# Shaping a minibinder against peptide deformylase

Target, peptide deformylase from Aquificota: MTYEIRTWPDKILKQKMKEVDFFSDGKLKEYVDVMFKKMYELDGVGLAANQIGIPYRIIVIDTTVREEEGEKGVKLVLINPQIVEKEGEIESTEGCLSFPGVQITIPRAERVKVKAKDINGNDIEIEGKDFLSVVLQHEIDHINGIPFINYLPPVKKRMVLEKYMKSRKKEALKAR

Starting minibinder, 73 residues: DLFEELKLYVDFIDEPEDLFYVAVIFLELNGMSKSYADKMRKYFKEVAKKNPNLTREEALKLVREEYDKYLSQ

Modelled complex:
Amino acid sequence: MTYEIRTWPDKILKQKMKEVDFFSDGKLKEYVDVMFKKMYELDGVGLAANQIGIPYRIIVIDTTVREEEGEKGVKLVLINPQIVEKEGEIESTEGCLSFPGVQITIPRAERVKVKAKDINGNDIEIEGKDFLSVVLQHEIDHINGIPFINYLPPVKKRMVLEKYMKSRKKEALKAR
Amino acid sequence: DLFEELKLYVDFIDEPEDLFYVAVIFLELNGMSKSYADKMRKYFKEVAKKNPNLTREEALKLVREEYDKYLSQ
């Protein structure tokens, strides 16, 4: 199984991922370890499992890599995460490892409450605010098959898509 | 199949006019001449203007039909 980053419009990015029920067989730890490795290789602060072809509801987050920006960081593994509360609204400028070269500004909830399981199958609850709220929403959207361009107004969405398609075609020609 | 790939780029677009826009760009990037693509853009602009209640499914069907005509040349 390859763990290469999947890029839009790969179908795995458009589908709702499966729930994890295999906490005791070591496979989950294996997935989490490779997810952190790939996330760090790509300079990300979060990764959803389906972004590397793993069809399960697993997200990893490490915002400690950005503590120099005055933010207190966290390192999280969330299994079967679900947003159960949303509050407020913040404008967020985001990139996505599955949309190379795309950076957009979209609305996100300012604060979220997330219920999940940890790597051992224990129930956990996380409250995210500001940047952490954005990262949580971004990664949970991935496992629900929701691309972040969906939050753009229609005209901006088609313009971003045009630029993205041209960029991907140019990259494909270079690889020849 | 190139049309199956096109569908992947437009499957989250709800508005027919935007679907047409993205579809023609995709086809031009994949070998359709600018001249033919411009004719297709003009045609789809007229279709969208005359049919404000056009559904996404109908728009996709029209793209398929025009693509098939292009291939038959």

The site joined two stretches of the target. The binder's first helix and the following loop lay against target W8, P9 and K14, while its second helix ran along a target helix bearing R158, E162, M165 and K166. All structures and binding effects described here were predicted, and none was measured. Each binder mutant was built from, and compared with, the best design so far, called the reference.

## The loop and its flanking helices

The first mutant, F12D with I25L and L29V, was computed to be strongly unfavorable. Binder F12 had rested on target W8, and the other two residues on target M165. The mutant could not be placed reliably, so the cause was uncertain, though trading an aromatic contact for a charge was a plausible cost.

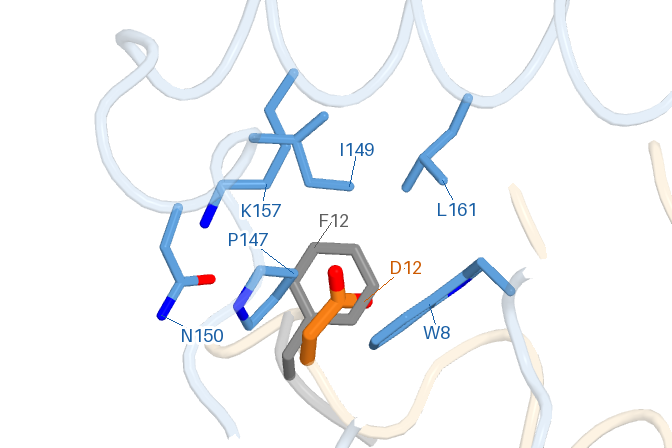
F12D overlaid on the earlier pose near target W8, I149 and K157, with the old side chain gray, the new one orange and target residues blue. Dashes in these pictures mark polar contacts in a single prediction; the description keeps to bonds found in a majority of the models.

D18M with F26I was far inferior by the score. Binder D18 had formed a salt bridge with target R158, and binder F26 had touched target M165. No dependable complex emerged. Methionine cannot supply that charge pair, but its effect could not be separated from the loss of the ring.

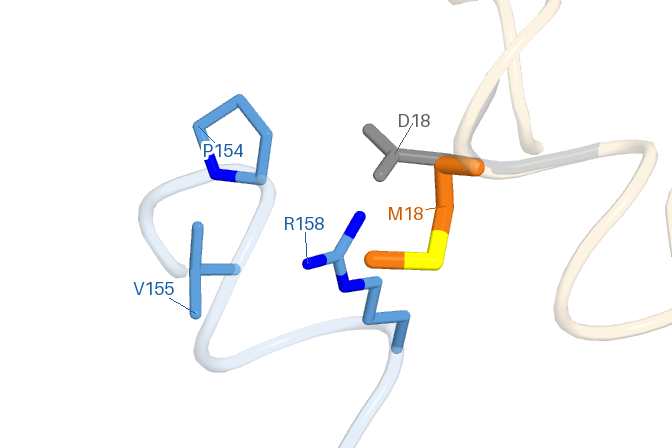
D18M overlaid on the earlier pose beside target P154, V155 and R158.

The combination of L8A, F12I, E15H and I25L was computed to be favorable and became the reference. Where phenylalanine had met only target W8, binder I12 also reached target P147, I149 and K157, with a backbone hydrogen bond to the last. The branched side chain seemed to fit this largely nonpolar patch better.

Binder H15 gained a contact with target P154, and L25 added target K166. Binder A8 let go of target K11 but kept its hold on P9 and K14. No single mutation could claim the gain.

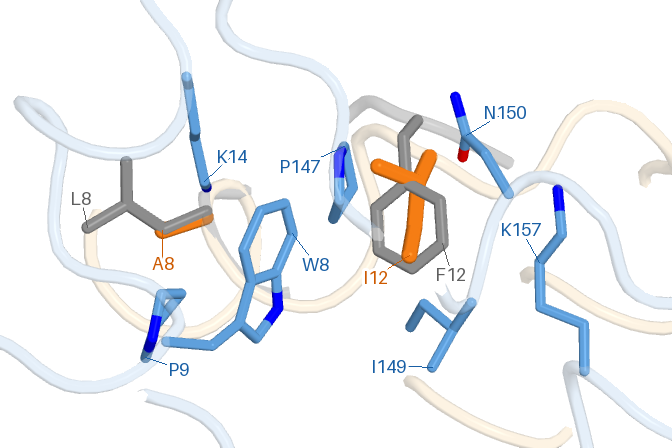
F12I and L8A among target W8, P9, K14, P147, I149 and K157.

Adding I13L and Y21F gave a design superior by the score, and both were carried forward. Binder L13 retained the contact with target L161 and added K157. Binder F21 still lay against target R158 and E162, although removing the hydroxyl ended the hydrogen bond to E162. That bond was evidently dispensable, perhaps offset by better loop packing.

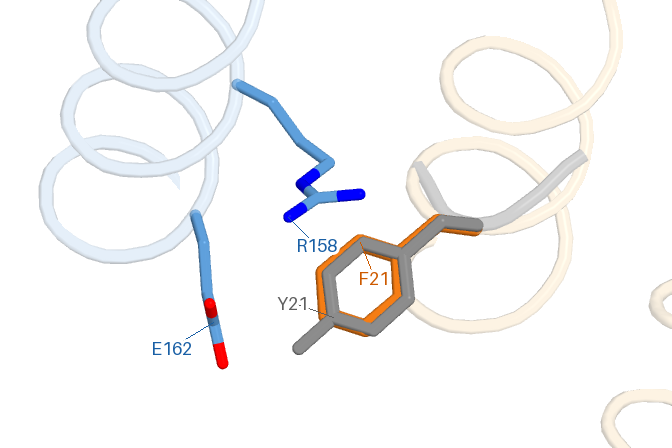
Y21F beside target R158 and E162.

D18E with F26P was computed to be roughly neutral, leaving the reference unchanged. The longer binder E18 preserved the salt bridge to target R158 and reached P154 and V155, while binder P26 still touched target M165. Among other shifts, binder L29 lost its contact with M165. Proline tends to strain helices, so gains and losses may have cancelled.

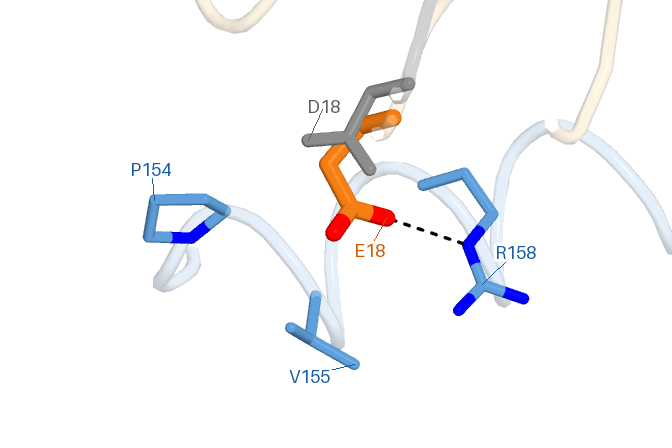
D18E with target P154, V155 and R158.

Next came I12L, L13V, F21V and L29E, a set far inferior by the score that yielded no trustworthy binding geometry. It reshaped both loop residues lying against target K157, shrank a partner of target R158 and put a charge where leucine had met target M165. Any of these could have disturbed the packing.

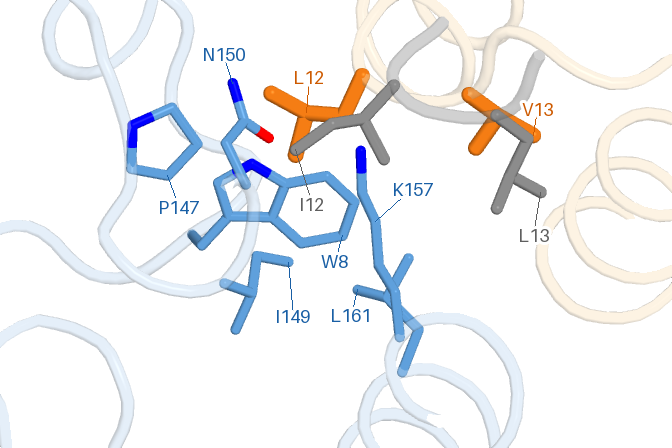
I12L and L13V near target W8, I149, K157 and L161.

## The helix faces around target M165

L6A, V22A and S72K together were computed to be favorable, making this mutant the new reference. Binder V22 had packed against target M165, whereas A22 only grazed it and E162. Binder positions 6 and 72 had no lasting target contact before or after.

Elsewhere, binder Y9 gained a backbone hydrogen bond to target W8 and a contact with Y164, and binder V10 met target L161. Links from the second helix to target E162 and K169 thinned. Smaller side chains may have let the first helix settle closer, though the responsible mutation was not isolated.

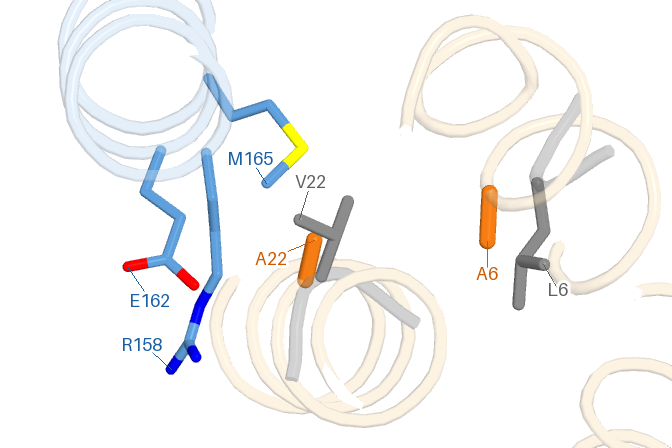
V22A and L6A, shown with target R158, E162 and M165.

A mutant carrying Y9W, D18Q, A22E and L29W was computed to be highly unfavorable. It enlarged two residues that had touched target M165, removed the charge paired with target R158 and introduced an acid near target E162. Crowding and repulsion were both plausible, but there was no reliable structure to check.

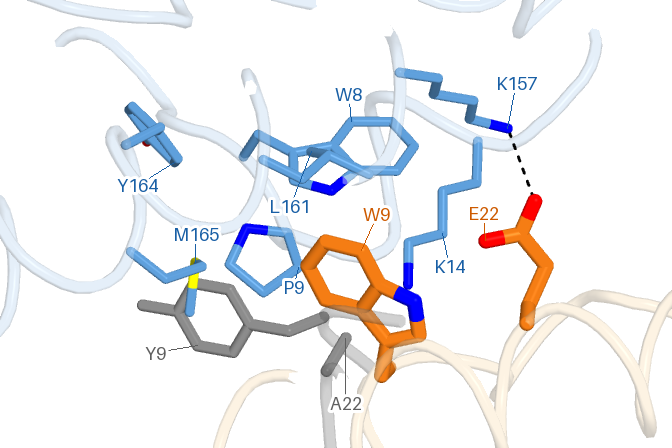
Y9W and A22E with target W8, P9, Y164 and M165.

By the score, A8E, L13K, A22V and L25V made a far inferior design. Its placement was unresolved. Binder L13 had nestled against target K157, R158 and L161, where a lysine would probably face like charges. Valine at binder position 25 may also have lacked leucine's reach toward target E162, M165 and K166.

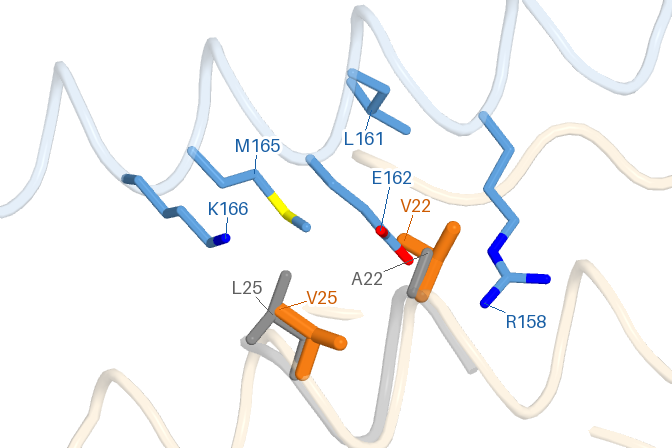
L25V and A22V overlaid on the earlier pose near target E162, M165 and K166.

The set L13F, D14T, D18Q and L25H was computed to be very unfavorable, again without a credible complex. Binder D14 and D18 had formed salt bridges with target K157 and R158, which neutral replacements cannot make. Two interface leucines also became rings, so charge, shape or both may have mattered.

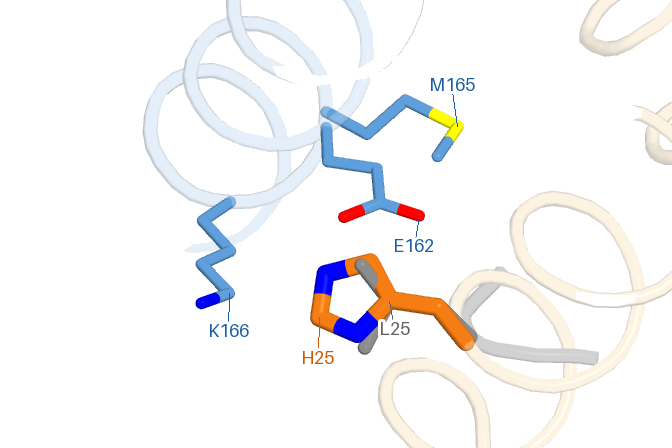
L25H overlaid on the earlier pose beside target E162, M165 and K166.

## The patch around target W8, P9 and K14

A8L with D11E was inferior by the score. Binder L8 made the same contacts with target P9 and K14 as alanine had, and binder E11 kept the salt bridge to K14 while also packing against it. These contacts did not explain the decline.

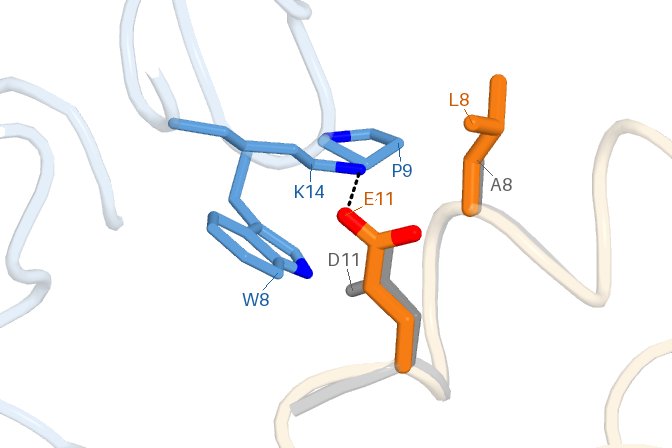
A8L and D11E beside target W8, P9 and K14.

Combining Y9F, I12D and A22F was computed to be strongly unfavorable, and no convincing arrangement was found. Binder I12 had occupied the patch formed by target W8, P147 and I149, where burying an aspartate would probably be costly. Both mutants with that aspartate fared badly, but neither tested it alone. Here binder position 9 also lost a hydroxyl, and position 22 gained bulk near target M165.

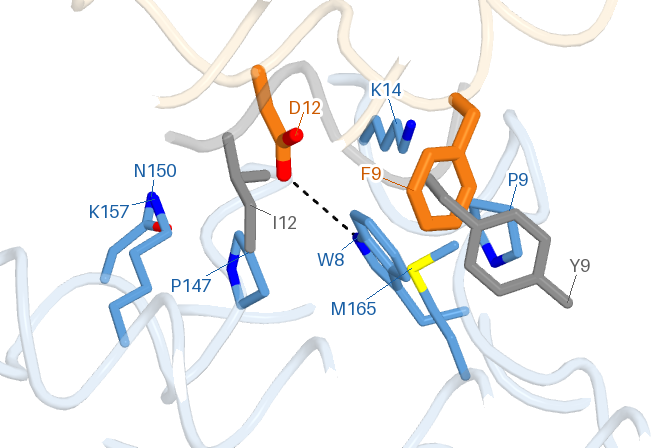
Y9F and I12D near target W8, P9, P147 and K157.

## Along the target helix from P154

H15D paired with A22V proved far inferior by the score. Binder D15 lost histidine's contact with target P154, and the binder shifted, bringing V22 against target W8, P9 and M165. Valine had been present at this position in earlier references, so it was not inherently incompatible. The loop mutation or the altered surroundings may have been responsible.

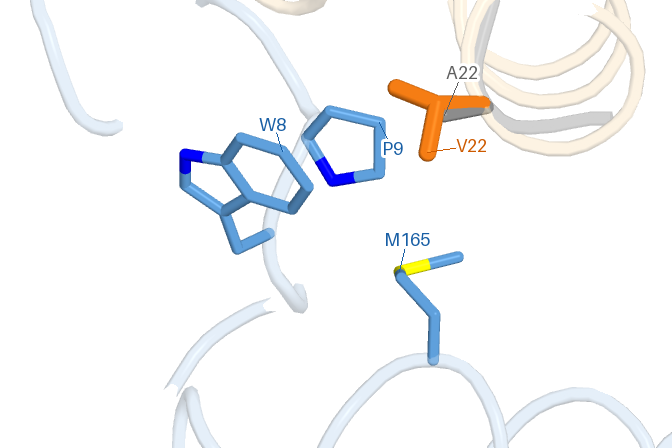
A22V with target W8, P9 and M165, the old binder overlaid on the new pose.

D18F with F26A was computed to be highly unfavorable. Binder F18 touched target P154, V155 and R158 but made no salt bridge, and the bridge from binder D14 to target K157 vanished too. Binder A26 scarcely reached target M165. The added nonpolar contact apparently could not repay these losses.

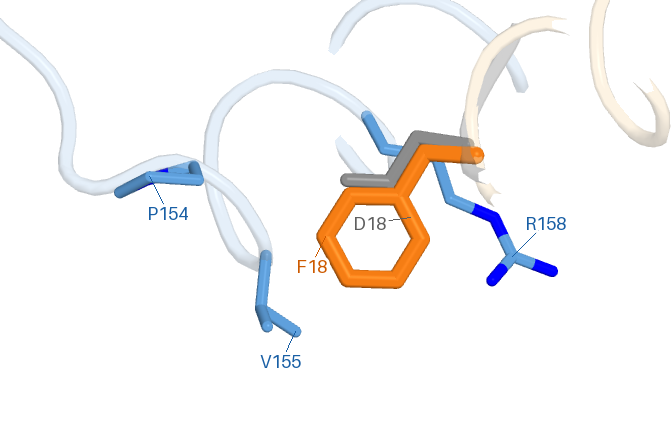
D18F beside target P154, V155 and R158.

The pair H15F and F21D was far inferior by the score, with no reliable placement. Binder H15 had rested on target P154, and binder F21 on target R158. An acid near arginine might look attractive, but it would give up the ring's packing and lie near target E162. A cost from H15F remained possible as well.

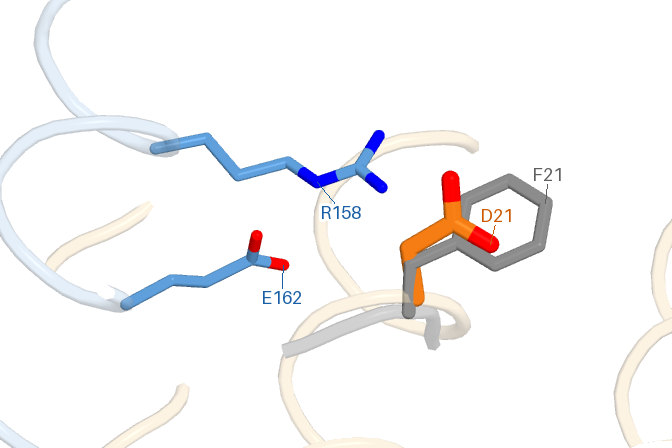
F21D overlaid on the earlier pose near target R158 and E162.

## The interface as a whole

The best design carried L6A, L8A, F12I, I13L, E15H, Y21F, V22A, I25L and S72K. It was far superior to the start by the score, and its interface was predicted with confidence.

Final sequence: DLFEEAKAYVDILDHPEDLFFAAVLFLELNGMSKSYADKMRKYFKEVAKKNPNLTREEALKLVREEYDKYLKQ

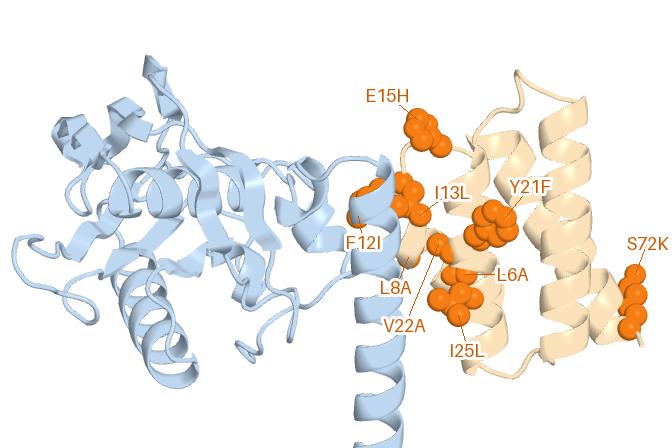
The whole final complex, with the target pale blue, the binder pale orange and side chains that differ from the start as orange spheres.

The predictions favored a binder loop with aliphatic anchors: I12 against target W8, P147 and I149, and L13 against target L161, with H15 nearby on target P154. Around target M165 they favored aromatic or leucine side chains at binder positions 9, 25, 26 and 29, although proline at 26 was tolerated alongside D18E. A ring at binder position 21 covered target R158.

Acids at binder positions 11, 14 and 18 complemented target K14, K157 and R158, and small residues suited binder positions 8 and 22. Because the mutations came in groups, these preferences were inferences. On balance, the predictions argued against putting charge at binder positions 12, 13, 21 or 29, removing the acid at 18, or adding bulk at 8 and 22.